A tryptophan on a β-strand lay at the heart of the binding site on the target, a ribosomal protein S18 acetylase RimI-like enzyme from Ruminiclostridium. The binder was a 76-residue minibinder. All structures and binding effects described here were computed, not measured.

Target sequence: MLDINIEDDTLYIKSINKNSIGNIYSIYRNTYDFSFATGIFDLINYDQFSHQLSKFITRQEAFFLDICFKASGEAIGFVKGSIIQDEKIGWINSLAINKLYQRNGYGQKVMELLEKYLEQHFNITRNYLSVHKNNSAGIKFWSTCGYEECFNLSDICPDKSNQLIRFMYKDCSLI

Starting binder sequence: MKYRVTDVYGDTYVLEVTDEPQQFAVLARLRDSDGKTYVVPRVLIVDPDGRIRLSPSDPRRLSPSNIPDVEILQIF

A model of the two together, with the target as the first chain:
Amino acid sequence: MLDINIEDDTLYIKSINKNSIGNIYSIYRNTYDFSFATGIFDLINYDQFSHQLSKFITRQEAFFLDICFKASGEAIGFVKGSIIQDEKIGWINSLAINKLYQRNGYGQKVMELLEKYLEQHFNITRNYLSVHKNNSAGIKFWSTCGYEECFNLSDICPDKSNQLIRFMYKDCSLI
Amino acid sequence: MKYRVTDVYGDTYVLEVTDEPQQFAVLARLRDSDGKTYVVPRVLIVDPDGRIRLSPSDPRRLSPSNIPDVEILQIF
């Protein structure tokens, strides 16, 4: 797993460690307090989660980051994904933010910081994500972050009634 | 019935066949007729009859465990 440490005046965004597992698991289980901008939510037990996480940590080009307030240490969410560095591509697998802090711009700020870090340190020039078609709040959030729908993928399924997944992307090297 | 899909990192995912088509977001490495590769997002679809396919409208057919023109890089 990539060792990432990002901060600004307000936030820490850093790779998870042994002390983070319980907190991250509570987020995965708690859809009432946390809003997922992307990611497929699975109802798994702690043992399954711990096993999947231990495998994820061994991946060289994966990242799993805690998002915390610097002043209080309060966890406000996480961001999870991977890179394919030889292709200069990033993938945002999951972003979860505490509902109490929605509409304060923290999700957008996290993505801005992460995208810049991935570009500067790993030469990532494009990020992709998927979002469920019914997650209209997530689609709007990603559009606010400057992500666009992949039009060449609008015909994802031969039977359009079964089109559940939207792909979005952002080119990050054009500035 | 279950299918195994292995990504480029050697991680194995078990896909379950259900009564409804299941869809997964993947990064796929496609190979064109000139042997050049491209990494693109695709939907991996597991049909109730156990067929596996990639969307969008690529007429290429996929095998469950070895996709000759496609490499699955990641399942989300």

In the starting design, binder residues A25, L27 and F76 surrounded that tryptophan, W91. Binder P41 lay against target Y128 and F167, and A25 and V43 also met F167. Binder D11 and R29 formed salt bridges with target R59 and E87, respectively, while Q23 hydrogen-bonded to the backbone of target N162 and L164. Each candidate was made from the current lead, the best design up to that point, beginning with this one.

## Candidate 1

Substituting L to F at position 27 and R to L at position 42 was predicted to be harmful. Binder L27 had rested against target W91, and R42 had only grazed F167. The candidate could not be placed reliably on the target. A rigid ring may have crowded the tryptophan, but the two substitutions were not tested separately.

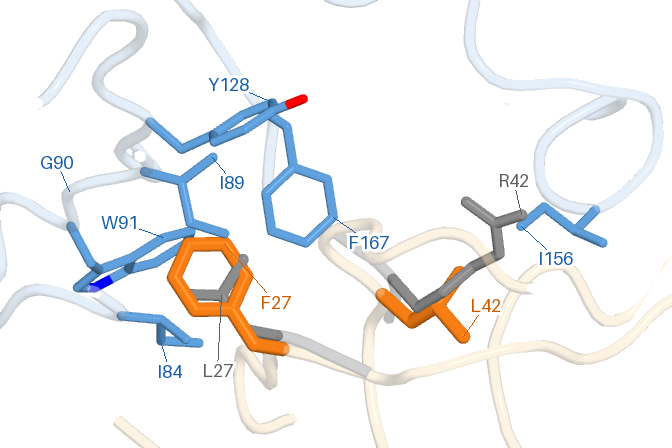
L to F at position 27 and R to L at position 42, with old side chains gray, new ones orange, and target residues including W91, Y128 and F167 blue. Dashes in these pictures mark polar contacts in a single prediction; the discussion ignores those that don't recur across predictions.

## Candidate 2

The combination of R to M at position 29, R to H at position 42 and P to I at position 56 scored below the current lead. Neutral methionine could not keep the salt bridge to target E87, a plausible cost, whereas binder R42 and P56 had made only marginal contact. No dependable model of the complex emerged to check this.

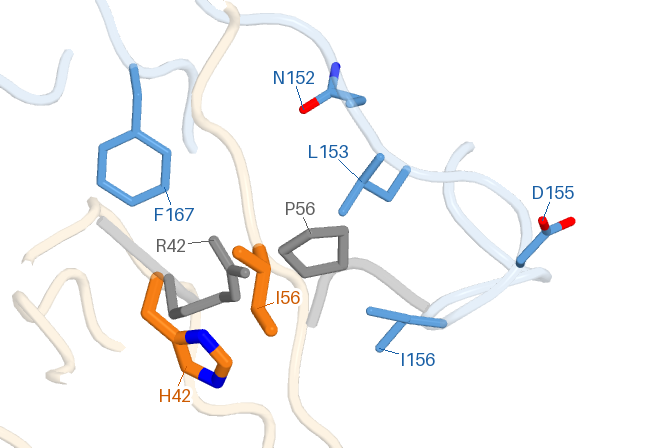
P to I at position 56 and R to H at position 42, with target L153, I156 and F167.

## Candidate 3

Changing L to Y at position 27 and Q to W at position 74 gave a predicted loss. Binder L27 had contacted target W91, while Q74 had lain against R59 and hydrogen-bonded to S82. The new binding mode was uncertain, so crowding by the two larger aromatic side chains remained only a possible cause.

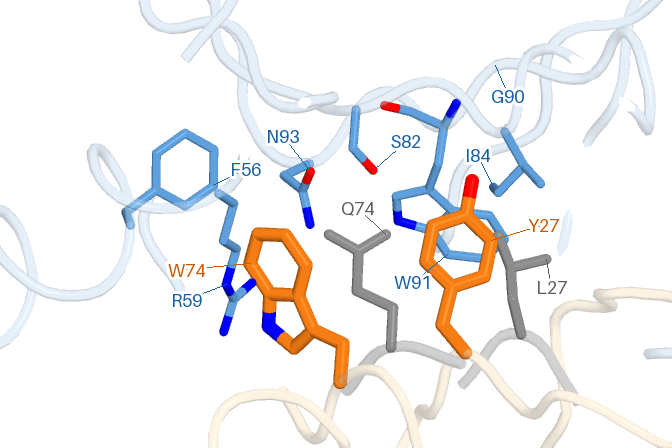
L to Y at position 27 and Q to W at position 74, with target R59, S82, I84 and W91.

## Candidate 4

P to V at position 59 was predicted to be harmless but brought no gain, and it was not kept. Neither residue made lasting contact with the target from this binder loop, consistent with the neutral result.

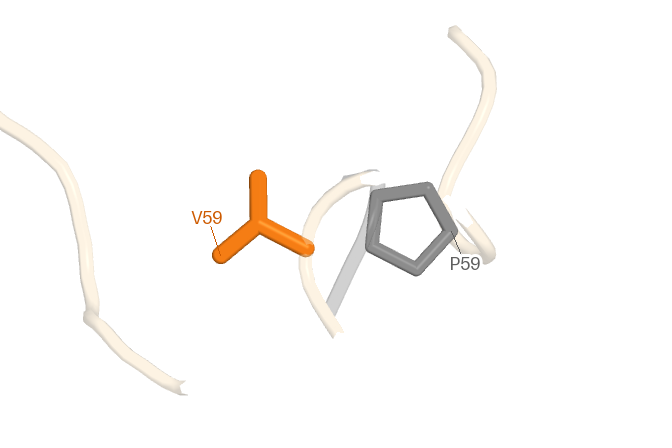
P to V at position 59, with the old binder laid onto the new pose and no target residue near enough to draw.

## Candidate 5

With Y to F at position 13, the design scored about level with the current lead, which stayed in place. Both rings merely brushed target R59, suggesting that the hydroxyl contributed little. An added contact between binder Q23 and target Q163 made no evident difference.

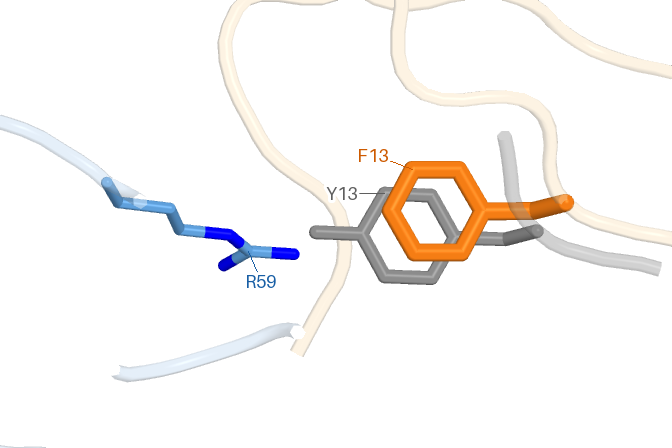
Y to F at position 13, beside target R59.

## Candidate 6

F to L at position 76 left the modelled interaction essentially unchanged and was not carried forward. Leucine preserved the contact with target W91, so an aliphatic side chain apparently served as well as an aromatic one. Elsewhere, binder Y9 gained contact with target R59, and P56 with target I156.

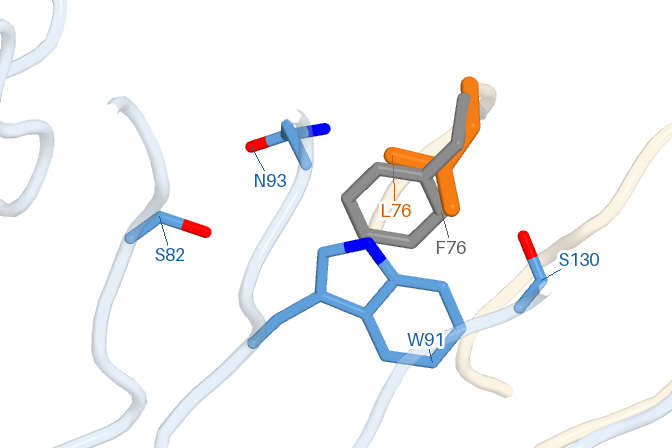
F to L at position 76, with target S82, W91, N93 and S130.

## Candidate 7

Together, Y to R at position 13, R to H at position 29 and S to A at position 57 were computed to be unfavorable. No trustworthy pose was obtained. Histidine, shorter and mostly uncharged, probably gave up the salt bridge to target E87, and the new arginine may have been repelled by target R59. Binder S57 had had no stable contact to lose.

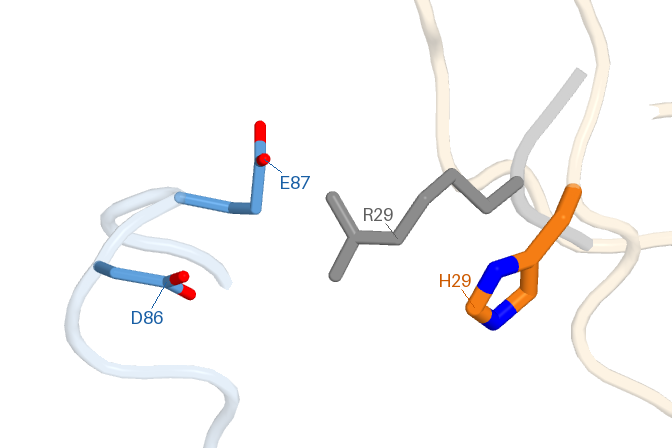
R to H at position 29, near target D86 and E87, with the candidate laid onto the earlier design's pose.

## Candidate 8

Q to E at position 23 with R to A at position 42 produced a predicted gain, and this candidate became the current lead. Binder Q23 had hydrogen-bonded to the backbone of target N162 and L164. E23 bonded to that of L164 and I165 and lay along Q163 to I165. A carboxylate is a good acceptor for backbone NH groups, which may explain the fit. Binder A42, like the arginine, only skimmed target F167.

The binder also shifted, bringing L27 against target Y128 and forming main-chain hydrogen bonds from P56 to target L153 and from D58 to target F151. Neither substitution could be credited alone.

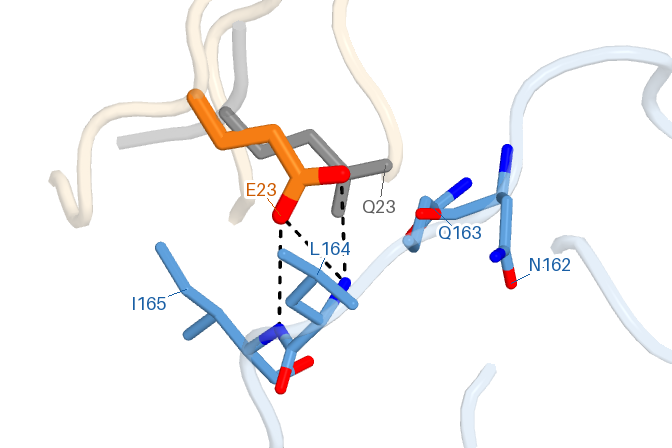
Q to E at position 23, with target N162, Q163, L164 and I165.

## Candidate 9

The modelled interaction got weaker with R to Q at position 60 and R to E at position 61. Binder R60 had made no persistent contact, but R61 had lain against target F151. Arginine generally suits an aromatic face better than glutamate does, and the pair also made the loop more negative. Without a reliable pose, the cause stayed open.

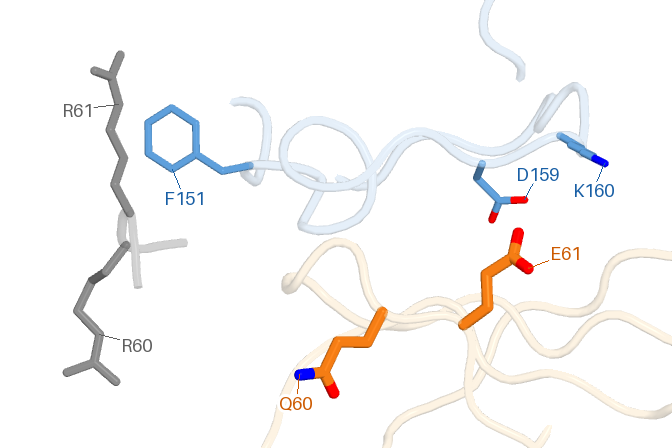
R to Q at position 60 and R to E at position 61, laid onto the earlier design's pose, with target F151, D159 and K160.

## Candidate 10

Y to L at position 13 and E to L at position 23 caused a large predicted loss. Binder Y13 had been peripheral, whereas E23 had engaged the backbone of target L164 and I165. A leucine side chain cannot form hydrogen bonds, making position 23 the likelier cause, although it was not isolated and the candidate's placement was unresolved.

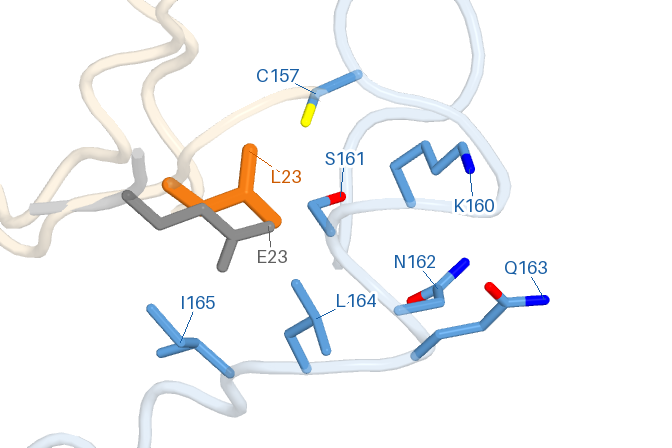
E to L at position 23, with target C157 and the stretch from K160 to I165.

## Candidate 11

A to K at position 42, paired with Q to W at position 74, scored below the current lead. Binder A42 had hardly reached target F167, while Q74 had contacted R59 and S82. As in candidate 3, a design with this tryptophan had no well-defined pose. That suggested a poor fit for the bulky ring, though both cases included a second substitution.

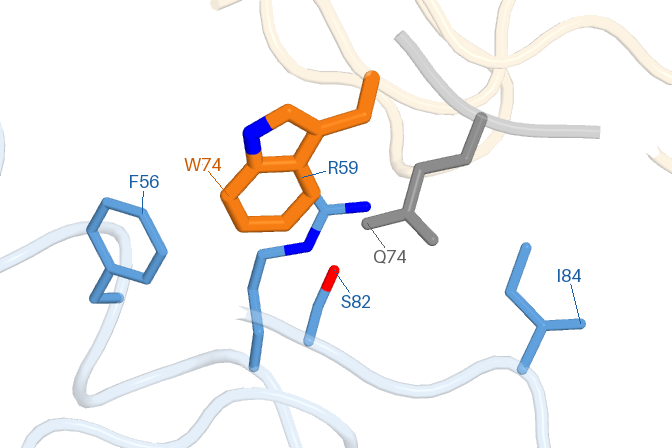
Q to W at position 74, with target F56, R59, S82 and I84.

## Candidate 12

Q to R at position 74 was predicted to be helpful on its own and entered the current lead. The arginine gave up the hydrogen bond to target S82 and lay against I84, which its long aliphatic stem may suit. Binder Y9 gained a hydrogen bond to target D86. The contacts explained the gain only partly: R74 sat near the like-charged target R59, and the binder lost its main-chain bonds to F151 and L153 and a contact with C150.

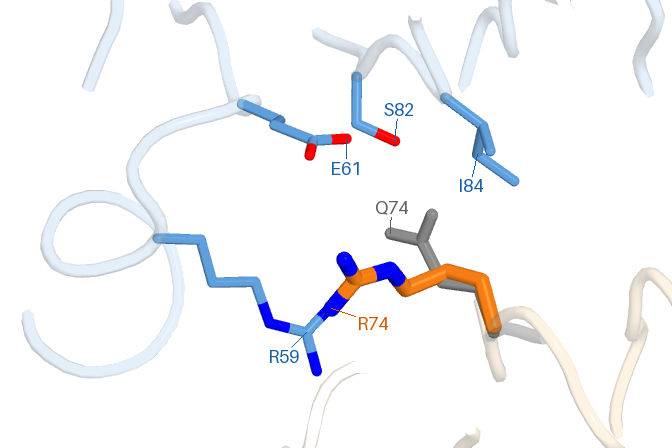
Q to R at position 74, with target R59, E61, S82 and I84.

## Candidate 13

Y to F at position 9 with V to Y at position 43 was computed to be strongly unfavorable. Lacking the hydroxyl, binder F9 lost the hydrogen bond to target D86 and lay against E61 and I84. Binder Y43 kept valine's contacts with target Q163, I165 and F167, reached L153 and hydrogen-bonded to the I165 backbone. Binder D11 also formed a salt bridge with target R59. The pose shifted, so accommodating the larger ring may have cost more than these additions returned.

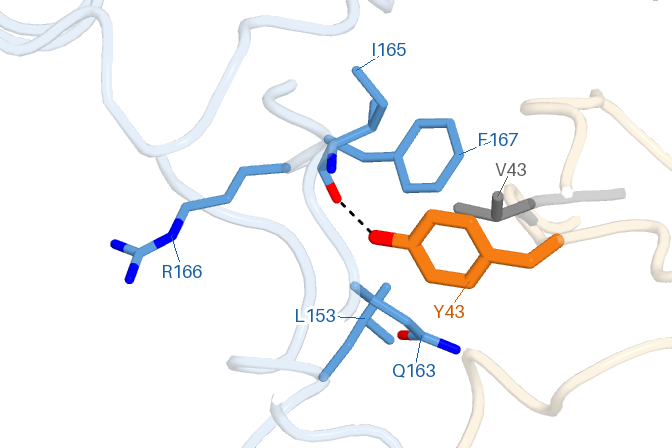
V to Y at position 43, with target L153, Q163, I165 and F167.

## Candidate 14

A design with V to I at position 43 and F to H at position 76 scored far below the current lead. Binder V43 had touched target Q163, I165 and F167, but I43 retained only F167. Binder H76 stayed against target W91 and added hydrogen bonds to W91 and N93. A poorer fit at position 43, the cost of burying a polar ring at position 76, or both may have been responsible.

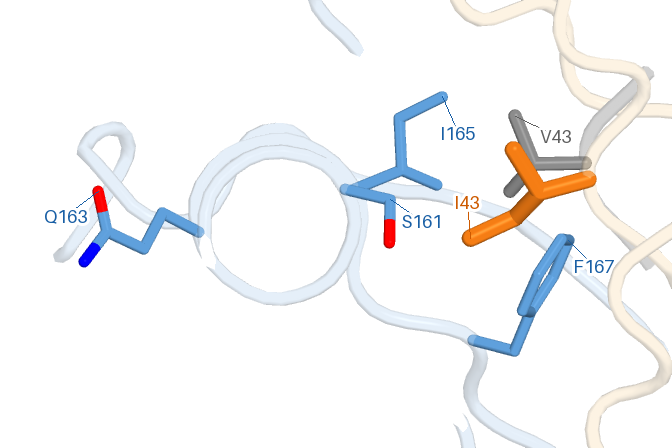
V to I at position 43, with target S161, Q163, I165 and F167.

## Candidate 15

D to N at position 11, F to Y at position 24 and D to S at position 58 gave a large predicted gain, and all three entered the current lead. Position 11 still lacked a stable contact, and position 24 still only grazed target I165. Binder S58, however, restored the main-chain hydrogen bond to target F151 and lay against L153. A small neutral residue may sit more easily than aspartate beside these hydrophobic groups.

Binder L27, V39 and S55 gained contacts with target I89, E87 and C157, respectively. Binder R74 was no longer close to target R59, and A25 lost contact with W91. The share due to each substitution was unknown.

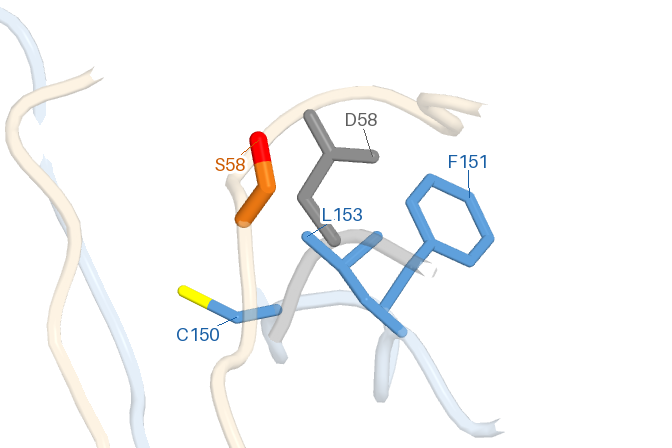
D to S at position 58, near target C150, F151 and L153, with the old binder laid onto the new pose.

## Candidate 16

Y to R at position 3 and R to P at position 61 were computed to be neutral and were not adopted. Position 3 made no steady contact either way, and binder S57 gained a hydrogen bond to target N152. Binder P61 lay against target F151 as arginine had, suggesting that this contact did not require a positive charge.

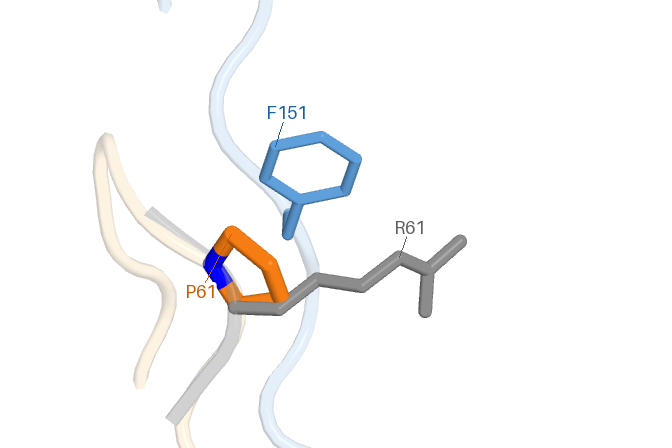
R to P at position 61, beside target F151.

## The final design

Candidate 15 was the best design overall and scored far above the start, with a confidently predicted interface. It carried N11, E23, Y24, A42, S58 and R74 in place of the original residues.

Final binder sequence: MKYRVTDVYGNTYVLEVTDEPQEYAVLARLRDSDGKTYVVPAVLIVDPDGRIRLSPSSPRRLSPSNIPDVEILRIF

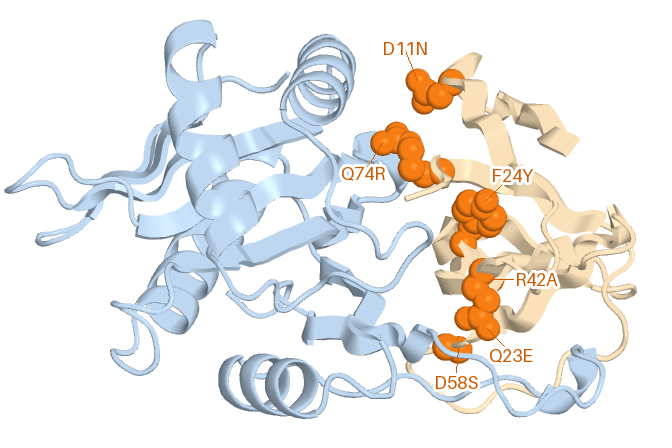
The whole final complex, with the target pale blue, the binder pale orange and side chains that differ from the start as orange spheres.

## What the target wanted from a binder

The predictions favored mostly compact, nonpolar side chains over target W91, Y128 and F167, supplied by binder A25, L27, P41 and V43, with phenylalanine or leucine at position 76. Around this core they favored a hydrogen-bond acceptor, E23, for the backbone of target L164 and I165, and arginines facing acidic residues. In the final model, binder R29 paired with target E87, and R74 paired with target E61 while joining Y9 against I84. Binder P56 and a small, neutral S58 bonded main chain to main chain with target L153 and F151.

The predictions disfavored designs with aromatic rings at position 27, tryptophan at 74, residues larger than valine at 43, leucine at 23, or no arginine at 29. Designs with F9, E61 or H76 in the binder also fared poorly. These cautions all came from combined substitutions, and only arginine at position 74 was shown to give a predicted gain alone. Added hydrogen bonds did not ensure a stronger modelled interaction when the nonpolar core was altered to make them.